# Designing a minibinder against a Bacteroidales zinc metalloproteinase/disintegrin

The target is a zinc metalloproteinase/disintegrin from Bacteroidales, possibly a single domain of that protein.

Target sequence: MNRFGIELGRLMENQLSDILFSEHSNREHIHLYRADNYWVAFERSAFHLCHIYAKSVINAMKVFRVSLPIVVASVEDREMPFAVGGMECVKRTFAERIYKTGKPVNGKSFKEWHYQNTIVFQDAGYRRS

Starting binder sequence: MVDTLRIAILLWFGQKAANGDPELLESGAELVKKLTPEDIKEIVRLFRKMPEKDKKNFLNFYERIAKQYGSKNAAELAKKMRESQ

All structures and binding outcomes described here are computational predictions rather than measurements.

## V to A at position 32

The first mutant changes V to A at position 32, in the binder's second helix, and is predicted to destabilize the complex. Neither side chain makes a steady contact with the target, although binder R6 stops resting against target N59. The smaller alanine may weaken the binder's own packing, with indirect effects on the interface. The starting design remains the parent.

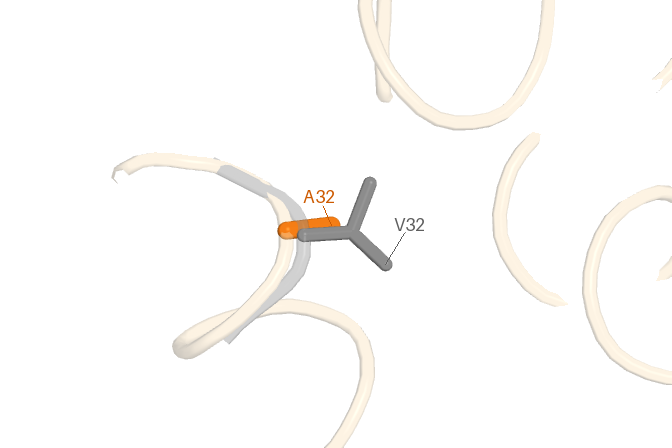
V to A at binder position 32, with no target residue near enough to draw; in the close-ups, old side chains are gray, new ones orange and target residues blue. Dashes in these pictures mark polar contacts in a single prediction; some don't hold up in repeat predictions, and the text doesn't count them.

## F to V at position 13 and E to Y at position 23

Combining F to V at position 13 with E to Y at position 23 is predicted to be deleterious. In the first helix, F13 lies against target M61, which the shorter valine only grazes. In the second helix, E23 merely brushes a target loop, whereas tyrosine settles against its K62, V63 and F64. Binder W12 and S27 also gain contact with target M61, and binder E26 with target F121.

Added contacts do not guarantee a better complex. Losing the aromatic ring beside M61 may outweigh them, but the two substitutions cannot be judged separately. Neither is kept.

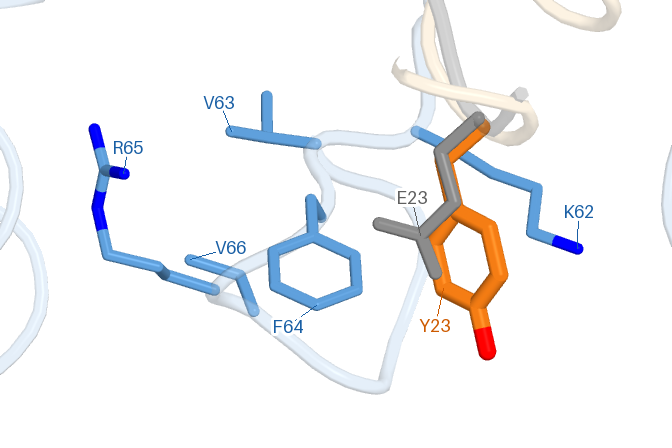
E to Y at binder position 23, with target K62, V63, F64, R65 and V66.

## D to H at position 3 and L to I at position 5

This mutant carries D to H at position 3 and L to I at position 5, and is predicted to destabilize the complex severely. In the parent, D3 hydrogen-bonds to target N59 from the loop before the first helix. L5, within that helix, nestles among target F4 and the strand residues V57, I58, V72, A73 and S74.

The mutant cannot be placed reliably on the target, so its contacts are unknown. Histidine removes a negative charge, and isoleucine branches closer to the backbone than leucine. Either could spoil the fit, and both are discarded.

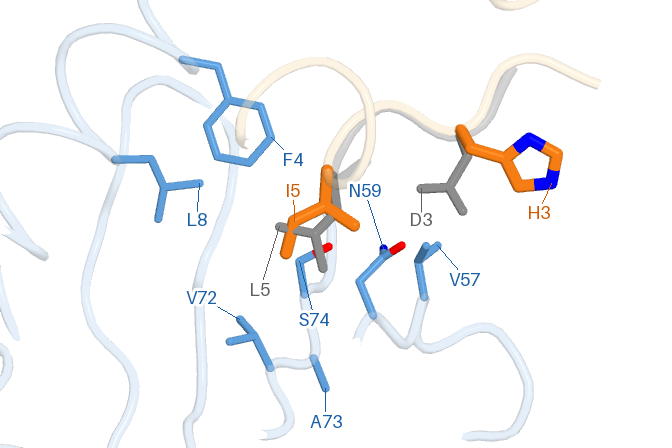
L to I at binder position 5 and D to H at position 3, with target F4, L8, V57, N59, V72, A73 and S74.

## T to R at position 4

Changing T to R at position 4 is predicted to be beneficial. Both residues lie against target F4 and Y38 from the start of the first helix, so the contacts alone do not explain the gain. Arginine's long side chain and flat, charged tip may cover aromatic rings better, and it generally suits a helix better than threonine does. This mutant becomes the parent.

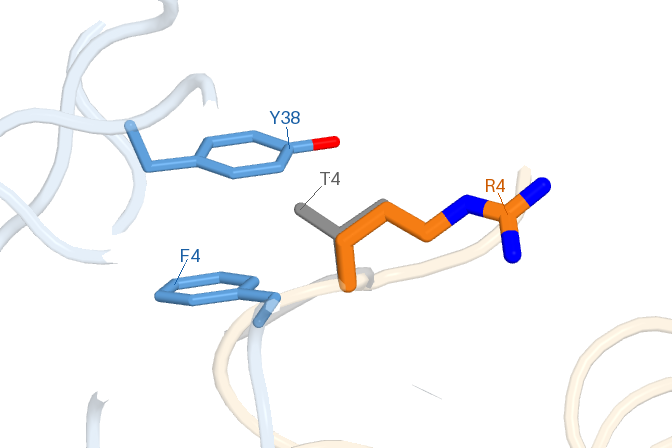
T to R at binder position 4, with target F4 and Y38.

## S to D at position 27

The prediction for S to D at position 27 is strongly deleterious. From the second helix, S27 touches target K62 and hydrogen-bonds to its backbone. With aspartate, no dependable binding arrangement emerges.

A nearby lysine might seem to invite an acid, but the serine's hydrogen-bond partner is the main chain. Aspartate is larger, charged and normally unable to donate a hydrogen bond, so it probably fits this close approach poorly. S27 stays.

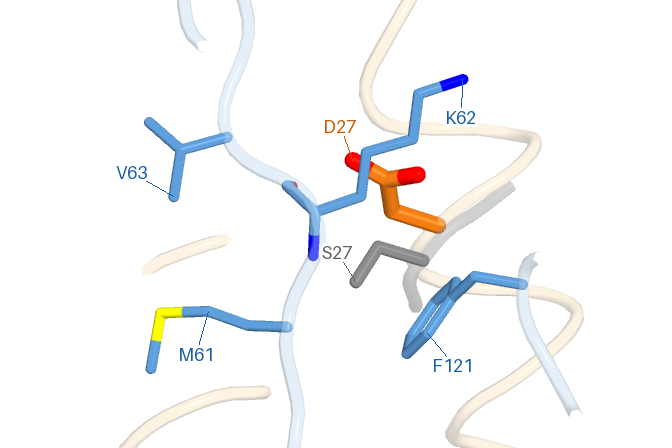
S to D at binder position 27, with target M61, K62, V63 and F121.

## A to W at position 8

A large destabilization is predicted for A to W at position 8. The methyl group of A8, in the first helix, sits against target F4, while the tryptophan mutant has no trustworthy placement. The likely reason is that the two helices approach too closely to admit an indole ring. The parent keeps its alanine.

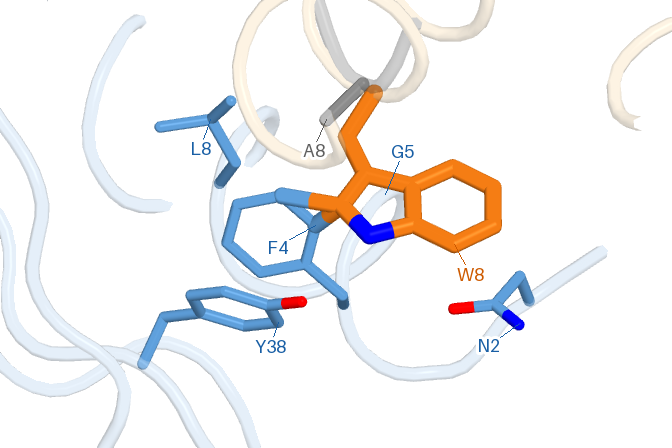
A to W at binder position 8, with target N2, F4, G5, L8 and Y38.

## D to N at position 3

Although conservative, D to N at position 3 is predicted to be deleterious. The hydrogen bond to target N59 disappears, leaving asparagine only faintly in touch with V57 and N59. Binder L5 gains contact with target I58, but binder R6 loses its packing against target N59, and binder F13 loses target V63.

Since the two side chains are almost the same size, the result suggests that the carboxylate itself matters. D3 is retained.

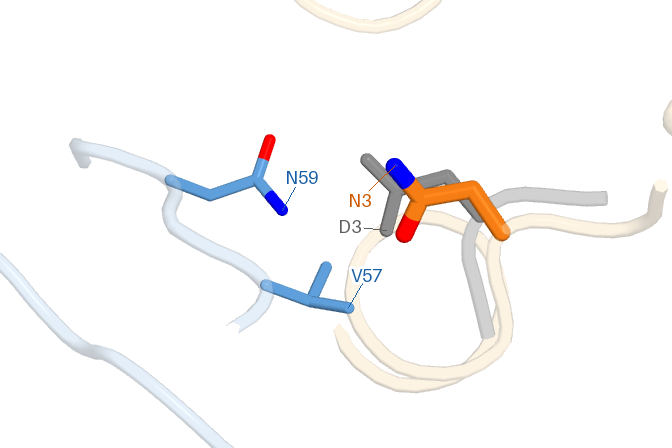
D to N at binder position 3, with target V57 and N59.

## L to A at position 46

The substitution of L to A at position 46 is predicted to be neutral. L46 reaches from the third helix to target N2, which alanine scarcely meets, and binder I9 picks up a contact with target N59. A leucine touching a polar residue near the target's terminus apparently contributes little. The parent is unchanged.

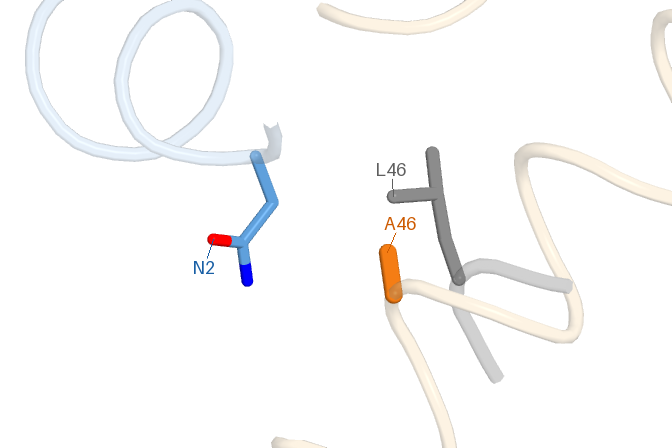
L to A at binder position 46, with target N2.

## D to R at position 3 and E to F at position 26

Together, D to R at position 3 and E to F at position 26 are predicted to be highly deleterious. The parent uses D3 to hydrogen-bond with target N59, and E26, in the second helix, to form a salt bridge with target K62. The mutant gives up both acids, and its position on the target is too uncertain to interpret.

The charge reversal fits the earlier cost of replacing D3, though the loss of E26 could also contribute. Neither substitution is carried forward.

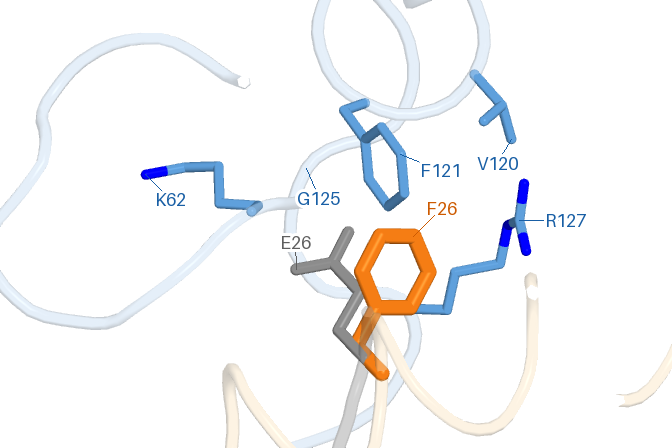
E to F at binder position 26, with target K62, V120, F121, G125 and R127.

## L to T at position 5 and L to A at position 46

Pairing L to T at position 5 with L to A at position 46 is predicted to destabilize the complex greatly. Threonine keeps target F4 and S74 and adds a hydrogen bond to S74, but loses V57, V72 and A73. A46 has no lasting target contact. Elsewhere, binder I9 gains target N59 and binder E26 gains target F121, while binder R6 no longer leans on N59.

Because the change at position 46 is neutral alone, position 5 is the probable cause. A hydrogen bond seems a poor exchange for filling a hydrophobic pocket, and the mutant is set aside.

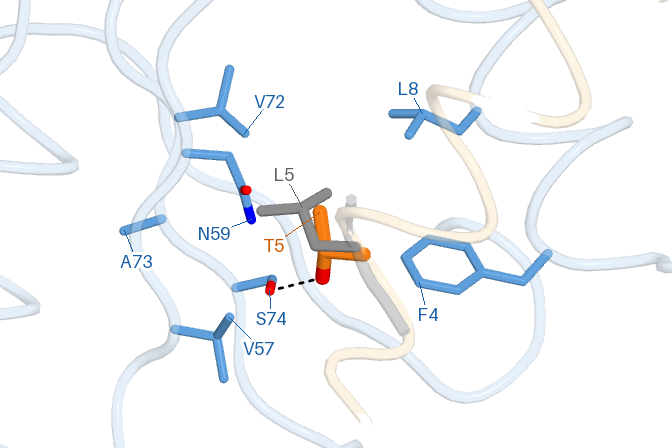
L to T at binder position 5, with target F4, L8, V57, N59, V72, A73 and S74.

## F to I at position 13 and S to D at position 27

With F to I at position 13 and S to D at position 27, the predicted effect is severely deleterious. In the parent, F13 covers target M61 and V63, and S27 bonds to the backbone of target K62. The mutant yields no credible bound structure. Aspartate at position 27 does this on its own, so little can be learned about isoleucine beyond its failure to rescue the complex. The parent stands.

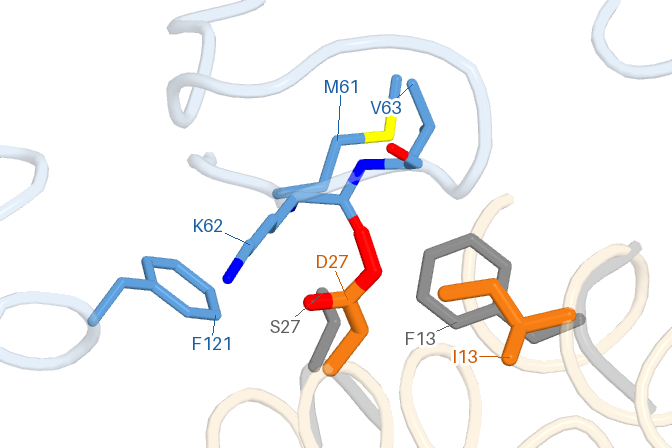
S to D at binder position 27 and F to I at position 13, with target M61, K62, V63 and F121.

## L to M at position 11 and F to Q at position 58

The mutant with L to M at position 11 and F to Q at position 58 is predicted to stabilize the complex. L11, in the first helix, touches only target N2, while methionine extends to G5 and I6 as well. Position 58, in the fourth helix, has no steady target contact before or after. Binder L5 also gains target N59, and binder E23 gains target F64.

A flexible, unbranched methionine plausibly follows the target helix more closely where glycine leaves room. However, Q58 could act through the binder's fold, so the credit cannot be divided. Both substitutions enter the new parent.

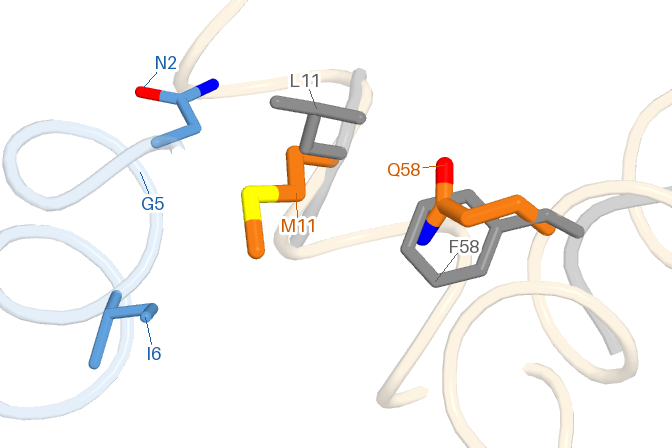
L to M at binder position 11 and F to Q at position 58, with target N2, G5 and I6.

## K to Y at position 16 and L to A at position 46

Introducing K to Y at position 16 alongside L to A at position 46 is predicted to be deleterious. K16, in the first helix, forms a salt bridge with target E13. Tyrosine still touches E13 but offers an uncharged hydrogen bond, and A46 lets go of target N2. Binder I9 and L24 gain target N59 and F64, respectively, as binder L5 and E23 lose those same partners.

Since alanine at position 46 is neutral in an earlier parent, the missing charge pair is the likelier explanation. The mutant is dropped.

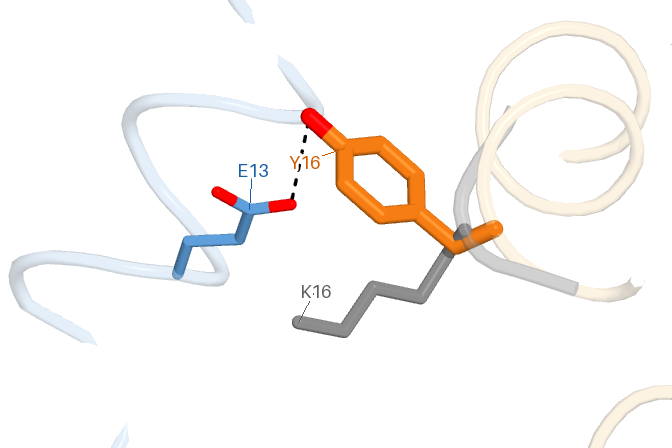
K to Y at binder position 16, with target E13.

## L to A at position 5

On its own, L to A at position 5 is predicted to be strongly destabilizing. Alanine retains target F4 but cannot reach V57, N59, V72, A73 or S74. Farther along the helix, binder M11 loses target G5 and I6, and binder W12 loses target V63, although binder I9 gains target L8 and N59.

This spread of changes suggests that L5 anchors the whole first helix, in agreement with the threonine and isoleucine mutants. Leucine stays.

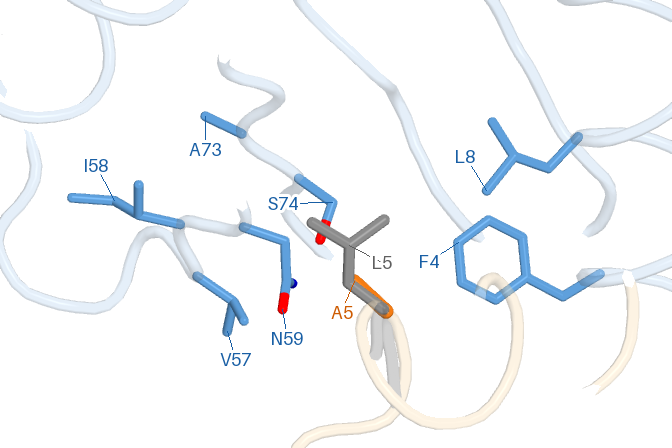
L to A at binder position 5, with target F4, L8, V57, I58, N59, A73 and S74.

## L to A at position 24

A beneficial effect is predicted for L to A at position 24. Shortening this second-helix residue removes its contact with target V63, but its neighbors gain: binder P22 meets target F64, and binder E23 lies against target K62 and forms a salt bridge with it. Binder F13 loses target V63, and binder S27 keeps its hydrogen bond to K62 with less surrounding contact.

Removing bulk may let the start of this helix settle more favorably against the target loop. The mutant becomes the parent.

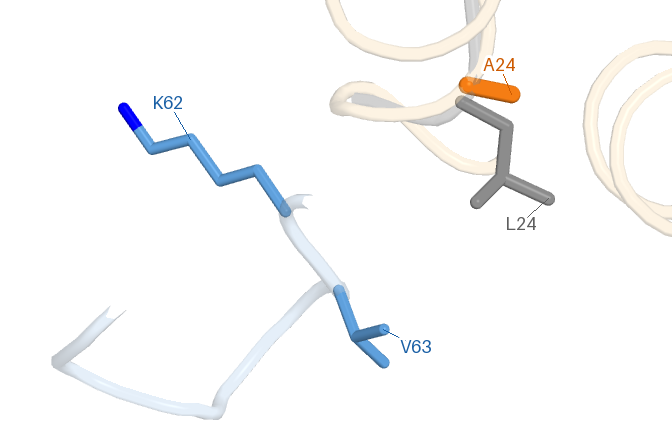
L to A at binder position 24, with target K62 and V63.

## Y to F at position 69

Replacing Y to give F at position 69 is predicted to be neutral. Y69, in the fourth helix, only skims target R128, and phenylalanine makes no steady target contact. The hydroxyl group appears to matter little here, and the parent keeps Y69.

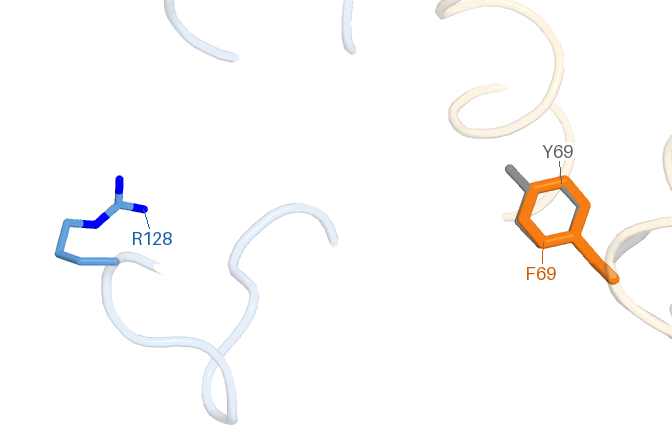
Y to F at binder position 69, with target R128.

## K to H at position 16 and E to F at position 30

The combination of K to H at position 16 and E to F at position 30 is predicted to destabilize the complex sharply. Histidine replaces the salt bridge to target E13 with a hydrogen bond. In the second helix, F30 touches target V120 and F121, just as E30 does. Binder E26 gains packing against target K62, while binder L31 loses target N59.

The lost charge pair echoes the tyrosine mutant at position 16. The bulkier F30 may add to the penalty, but these contacts do not fully explain its size. Neither substitution is kept.

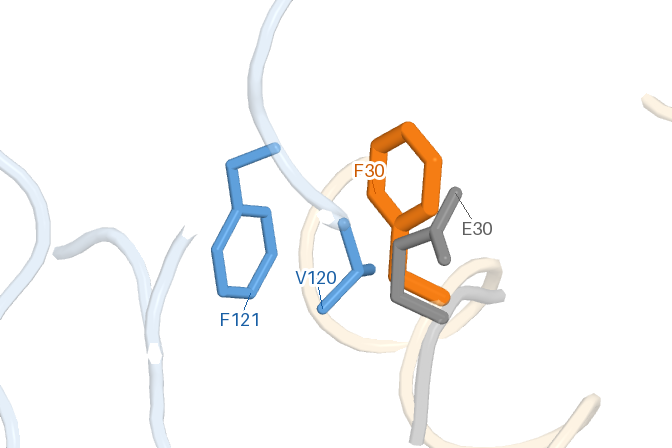
E to F at binder position 30, with target V120 and F121.

## The resulting design

The best design carries T to R at position 4, L to M at position 11, L to A at position 24 and F to Q at position 58. Its interface is modelled with confidence, and it is predicted to form a much more stable complex than the starting design.

Final binder sequence: MVDRLRIAILMWFGQKAANGDPEALESGAELVKKLTPEDIKEIVRLFRKMPEKDKKNQLNFYERIAKQYGSKNAAELAKKMRESQ

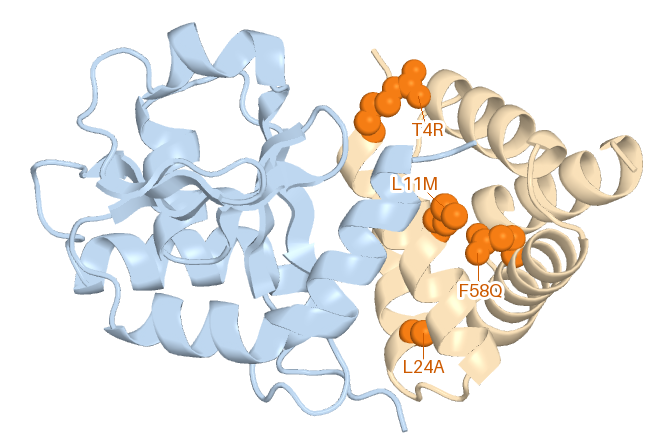
The whole final complex, with the target pale blue, the binder pale orange and the side chains that differ from the start shown as orange spheres.

## What this target wants from a binder

The predictions favor a first helix anchored by leucine at position 5, in the pocket formed by target F4, V57, V72, A73 and S74. Around it, they favor aspartate at position 3 for target N59, arginine at position 4 against target F4 and Y38, and a small residue at position 8. Farther along, methionine at position 11, tested only with Q58, suits target N2 and G5. Phenylalanine at position 13 beside target M61 and lysine at position 16 opposite target E13 also appear preferred, though that evidence comes from double mutants. Binder R6, I9 and W12 contact the target too, but are untested.

In the second helix, the predictions favor serine at position 27 against the backbone of target K62, with acidic E23 and E26 pairing with its side chain and a small alanine at position 24. Binder positions 46 and 69 appear to contribute little.

The changes to avoid, on these predictions, are shrinking L5 or making it polar, crowding position 8, placing aspartate at position 27, and trading the charges at positions 3 and 16 for neutral groups. Even a residue with no steady target contact, such as V32, may be worth preserving.